Minibinder variants against ParE

The target was the plasmid stabilization system protein ParE from Flavobacterium.

Target sequence: MVFKVFLLPLAKKEINESIDFYESKRKGLGKEFLIHLTSYIKILKVYPHICAIKKLPHYRELPLKKFPFVIIFEISQNEVIVHSVFHTSRNSHKKP

Starting minibinder sequence: MSRAEQREILDEALVAAEEALRASRRGGGGAERARELRRLFDSFGEDDVEIRLILLEYVIRQVADDPSAQEAVERFRRIMARL

All structures and binding outcomes below were computed, not measured.

R3K/L40N was expected to be a weaker binder than the starting design, which served as the first reference. Binder Arg3, in helix 1, had only grazed target Phe6, while Leu40, in helix 2, had rested against target Ile35. The variant could not be placed reliably on the target. A polar asparagine may have been a poor partner for Ile35, but the two mutations were not separated.

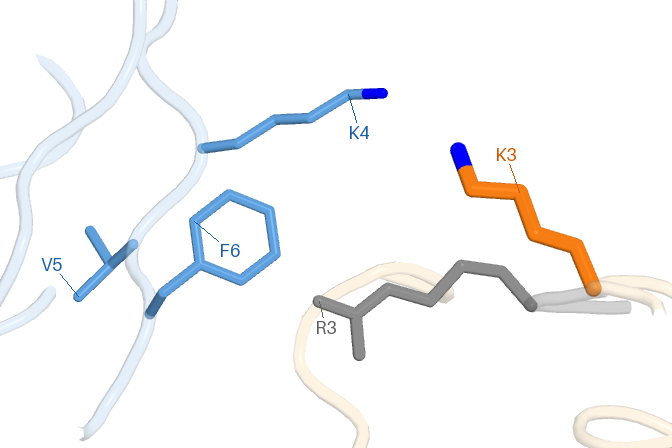
R3K near target Lys4, Val5 and Phe6, with the old side chain in gray, the new one in orange and target residues in blue. These views use one predicted model apiece and draw its polar contacts as dashes; only those that persist from model to model count as bonds in the text.

E50L sharply decreased predicted affinity. In the reference, Glu50 of binder helix 3 lay against target Leu7 and Lys12, with a hydrogen bond to the Leu7 backbone and a salt bridge to Lys12. A leucine side chain can form neither polar interaction, which may explain why no convincing complex emerged.

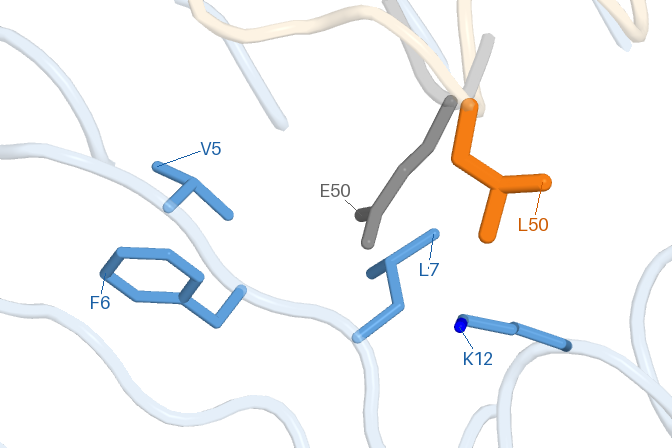
E50L beside target Val5, Phe6, Leu7 and Lys12.

F44Y/I54Y was predicted to be damaging. Phe44, in the binder loop before helix 3, had contacted target Thr38, and Ile54, within that helix, had sat against target Ile15 and Leu34. The variant's binding mode was uncertain. Tyrosine adds a hydroxyl at both sites and considerable bulk at position 54, and either change could have disturbed the fit.

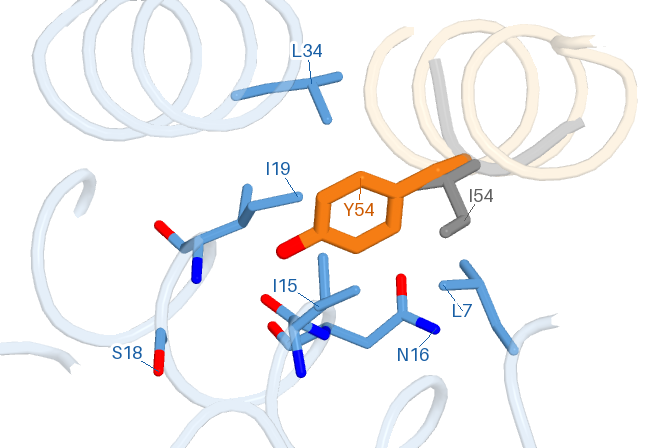
I54Y, with the variant laid onto the reference pose, among target residues including Ile15, Ile19 and Leu34.

I51V/Q62R was expected to bind far more weakly. Binder Ile51 had made hydrophobic contact with target Leu7 and Ile41, whereas Gln62, farther along helix 3, had scarcely reached target Glu23. No dependable bound arrangement was found. The smaller valine may have underfilled the space at position 51, although the arginine could also have contributed.

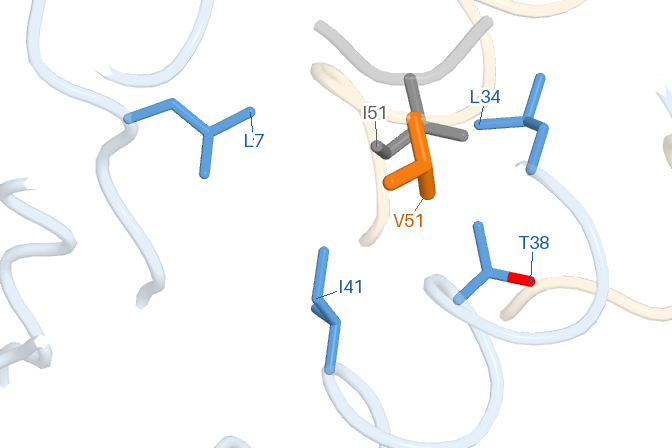
I51V among target Leu7, Leu34, Thr38 and Ile41.

V59Y greatly increased predicted affinity and became the reference. Val59, in binder helix 3, had no persistent contact with the target, and the tyrosine only brushed target Lys31. Elsewhere, binder Phe44 gained contact with target Lys42, and binder Tyr58 with target Leu34. The larger side chain may have helped its neighbors settle onto the target, but its own slight contact did not explain so large a gain.

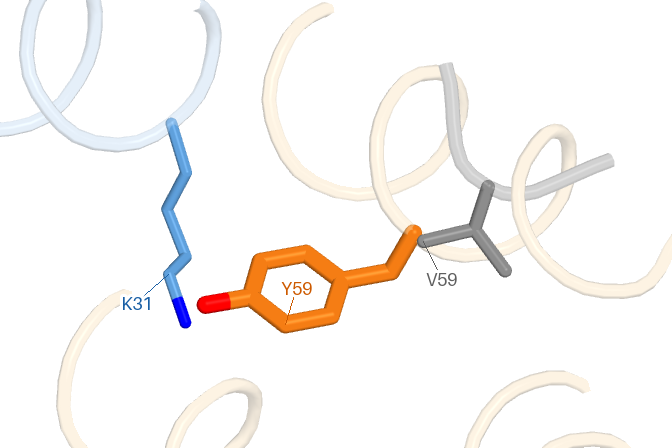
V59Y beside target Lys31.

I51L was predicted to be advantageous and was carried forward with V59Y. The binder's new leucine touched target Leu7 and Ile41, as isoleucine had. Binder Phe44 exchanged its contact with target Lys42 for one with Leu34, and the hydrogen bond from binder Ser43 to Lys42 became a backbone one. Binder Arg3 also no longer sat near the like charge of target Lys4. Leucine has the same size as isoleucine but branches farther from the backbone, so the benefit plausibly came from shape and a small reseating of the interface.

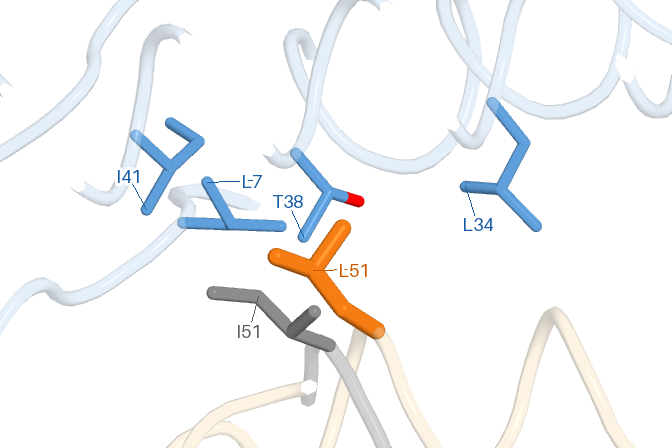
I51L among target Leu7, Leu34, Thr38 and Ile41.

E50Q/L53E was expected to be a stronger binder, and both mutations joined the reference. In the preceding reference, binder Glu50 had merely leaned on target Lys12, and Leu53 had no lasting partner on the target. Gln50 lay against target Leu7 and hydrogen-bonded to its backbone, while Glu53, a helical turn away, formed a salt bridge with Lys12. Binder Arg3 gained a hydrogen bond to the target Val5 backbone and binder Asp48 settled against target Lys45, though binder Leu51 lost touch with Leu7. The pair appeared to share the roles that Glu50 had filled in the starting design, but neither mutation could be credited alone.

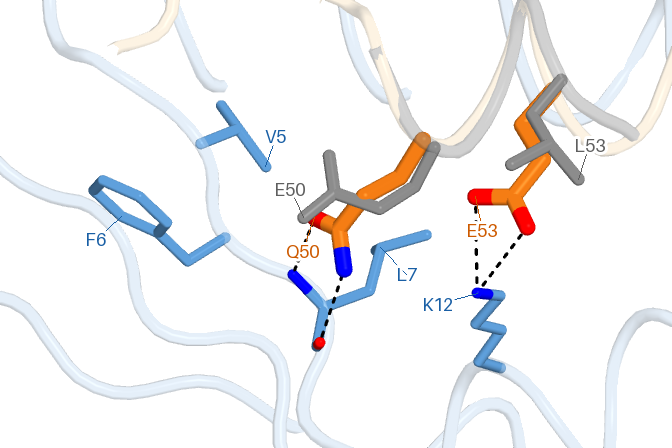
E50Q/L53E beside target Val5, Phe6, Leu7 and Lys12.

With L51V/L55I, predicted affinity decreased. Binder Leu51 had been seated against target Ile41, and binder Leu55 against target Leu34. Their replacements made only glancing contacts. Binder Glu36 and Leu40 also lost their packing against target Lys31, and binder Arg3 its hydrogen bond to target Val5. Both new side chains branch close to the backbone and probably reached this hydrophobic surface less well than leucine.

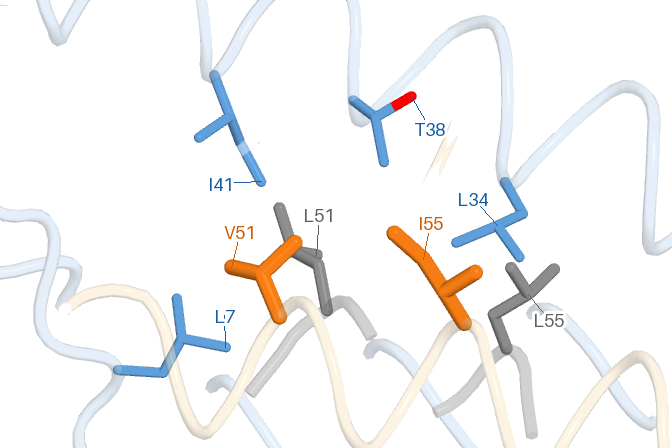
L51V/L55I among target Leu7, Leu34, Thr38 and Ile41.

I54H was predicted to be severely damaging. The histidine kept this binder position's contacts with target Ile15 and Leu34, and it also touched target Lys12 and hydrogen-bonded to Asn16. However, binder Glu53 lost its salt bridge to Lys12, and Tyr59 replaced Glu36 among the binder residues packed against target Lys31. The likely cost was placing a polar ring against hydrophobic side chains, which an added hydrogen bond need not repay.

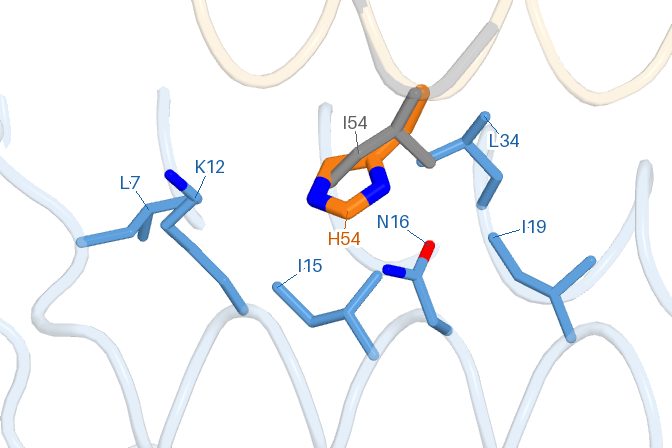
I54H among target residues including Lys12, Ile15, Asn16 and Leu34.

R61E left predicted affinity about the same and was not kept. Arg61, in binder helix 3, had formed a salt bridge with target Asp20, while glutamate found no stable partner. That even a charge reversal was tolerated suggested the bridge contributed little, as is common for ion pairs exposed to water.

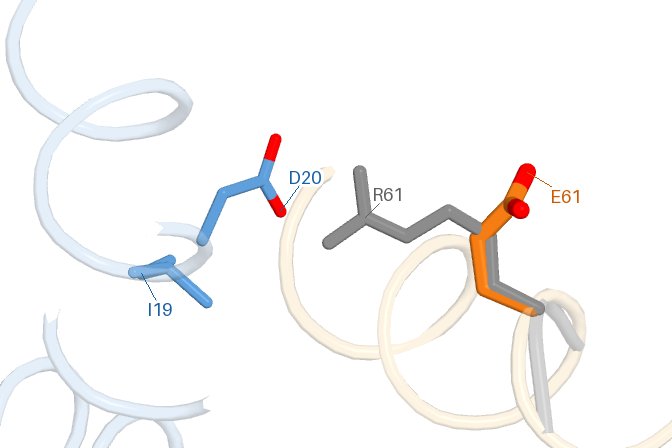
R61E near target Ile19 and Asp20.

R61Y was predicted to be tolerated, and the reference stayed as it was. The binder again gave up its salt bridge to target Asp20, and the aromatic ring established no lasting contact in its place.

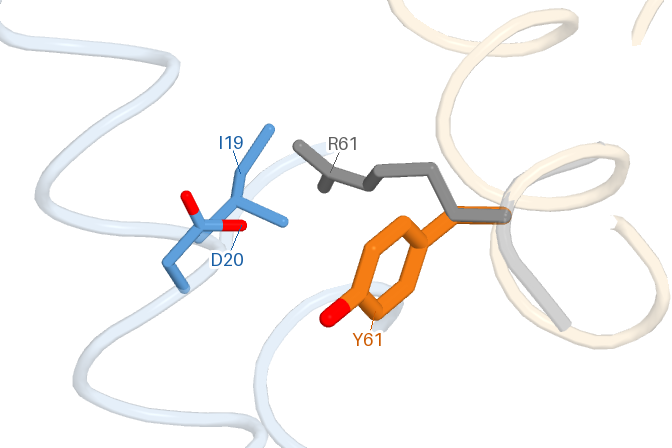
R61Y near target Ile19 and Asp20.

R3I was expected to bind about as well as the reference and was not adopted. Binder Arg3 had hydrogen-bonded to the target Val5 backbone and rested on Phe6, whereas isoleucine did not consistently reach the target. These contacts between helix 1 and the target strand therefore seemed dispensable.

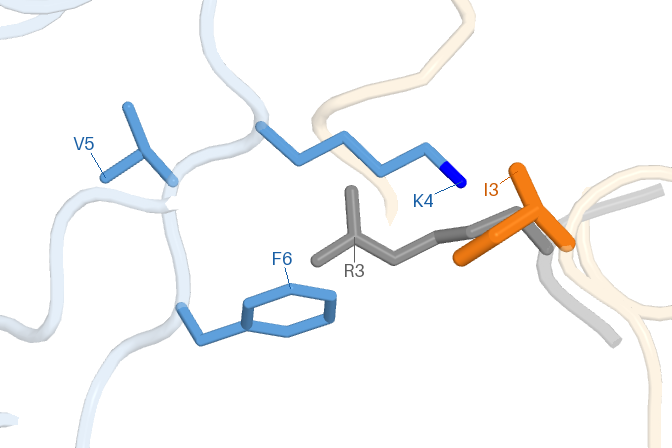
R3I near target Lys4, Val5 and Phe6.

L51V caused a large decrease in predicted affinity. Valine still touched target Ile41, but binder Arg3 lost its hydrogen bond to target Val5, and binder Leu40 its contact with target Lys31. At target Lys42, the contacts of binder Ser43 and Phe44 reverted to the pattern seen before I51L. The shorter side chain may have kept its contact only by shifting the surrounding interface. This variant isolated valine as unfavorable at position 51, though the contacts did not explain why the loss was milder alongside L55I.

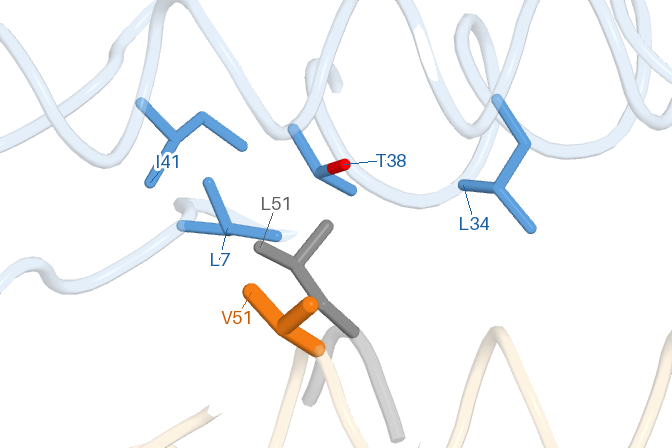
L51V among target Leu7, Leu34, Thr38 and Ile41.

F44N/Y58Q was expected to be a much weaker binder. In the reference, binder Phe44 covered target Leu34 and Thr38. Binder Tyr58 lay against target Ile19, Glu23 and Lys31 and hydrogen-bonded to Glu23. With both rings replaced by smaller amides, no reliable complex was obtained. Loss of broad aromatic packing was a likely cause, but each position's share remained unknown.

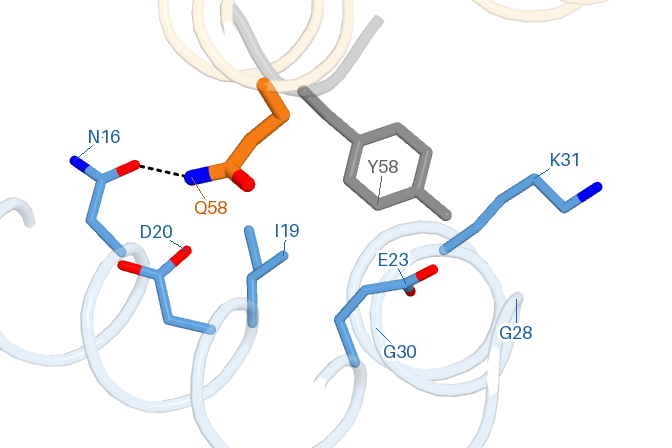
Y58Q among target residues including Ile19, Glu23 and Lys31.

R61I made no appreciable difference to predicted affinity and was set aside. The binder's isoleucine lost the salt bridge to target Asp20 and formed no regular contact, so an aliphatic side chain appeared to offer no more here than an acidic or aromatic one.

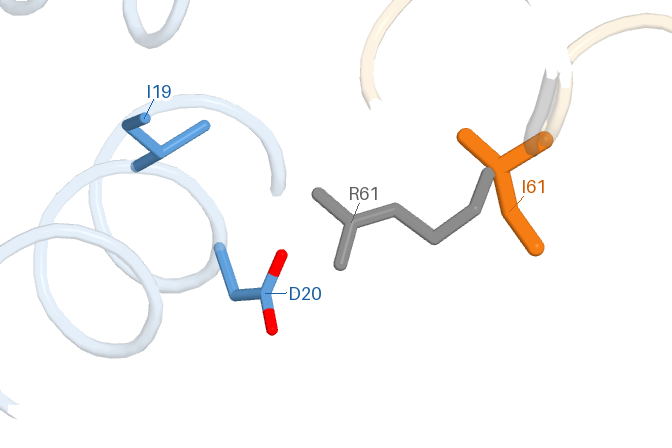
R61I near target Ile19 and Asp20.

D48Q/R61A was predicted to be neutral and did not replace the reference. Asp48, in the binder loop, had lain against target Lys45 and formed a salt bridge with it, while glutamine only skimmed target Ile41 and Lys45. Ala61 lost the link to target Asp20. Meanwhile, binder Asp47 took over the bridge to Lys45, and binder Leu51 regained contact with target Leu7. The neighboring aspartate may thus have masked the loss of Asp48.

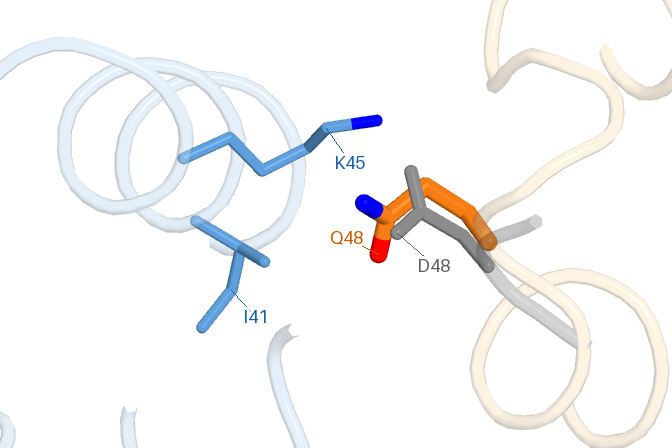
D48Q beside target Ile41 and Lys45.

With E53Q, predicted affinity was essentially unchanged, and the reference was retained. Binder Gln53 lost the salt bridge to target Lys12 and held no other steady contact, while binder Leu51 again reached target Leu7. The bridge thus seemed unnecessary. The earlier gain from E50Q/L53E may have owed more to Gln50 or to the removal of Leu53.

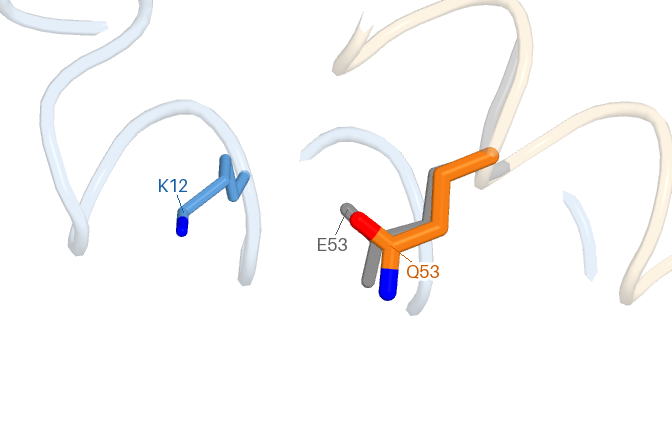
E53Q beside target Lys12.

The best design overall carried E50Q/I51L/L53E/V59Y. Its interface was predicted with confidence, and it was expected to be a far stronger binder than the starting design.

Final sequence: MSRAEQREILDEALVAAEEALRASRRGGGGAERARELRRLFDSFGEDDVQLREILLEYYIRQVADDPSAQEAVERFRRIMARL

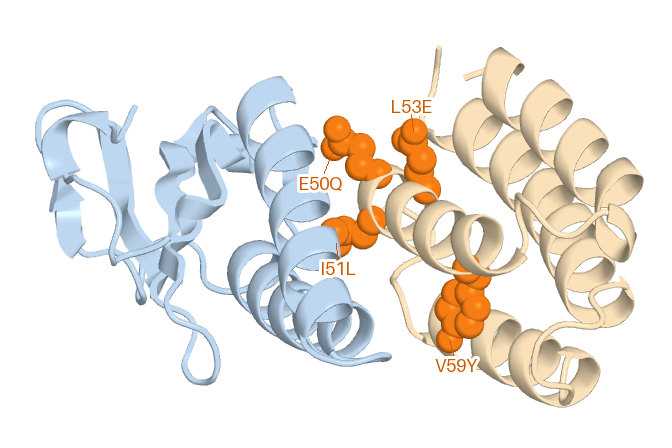
The whole final complex, with the target in pale blue, the binder in pale orange and the side chains that differ from the start as orange spheres.

Taken together, the predictions favored a binder that laid a closely fitted hydrophobic face of helix 3 against target Ile15, Ile19, Leu34 and Ile41. On the binder, position 51 did best with leucine, which outperformed both isoleucine and valine, and position 54 strongly preferred isoleucine to histidine. Binder Leu40, Leu55 and the aromatic Phe44 and Tyr58 completed the modelled packing, although they were changed only in paired mutations. Tyrosine at binder position 59 was strongly favored over valine despite little direct contact, and position 50 suited a side chain such as glutamine that could hydrogen-bond to the target Leu7 backbone.

Binder positions 3, 53 and 61 tolerated the loss of their polar contacts, as did position 48 with a neighboring aspartate available to target Lys45. The changes to avoid, by these predictions, were leucine at binder position 50, valine at 51, a polar ring at 54, and the joint replacement of the aromatics at 44 and 58 with small polar side chains.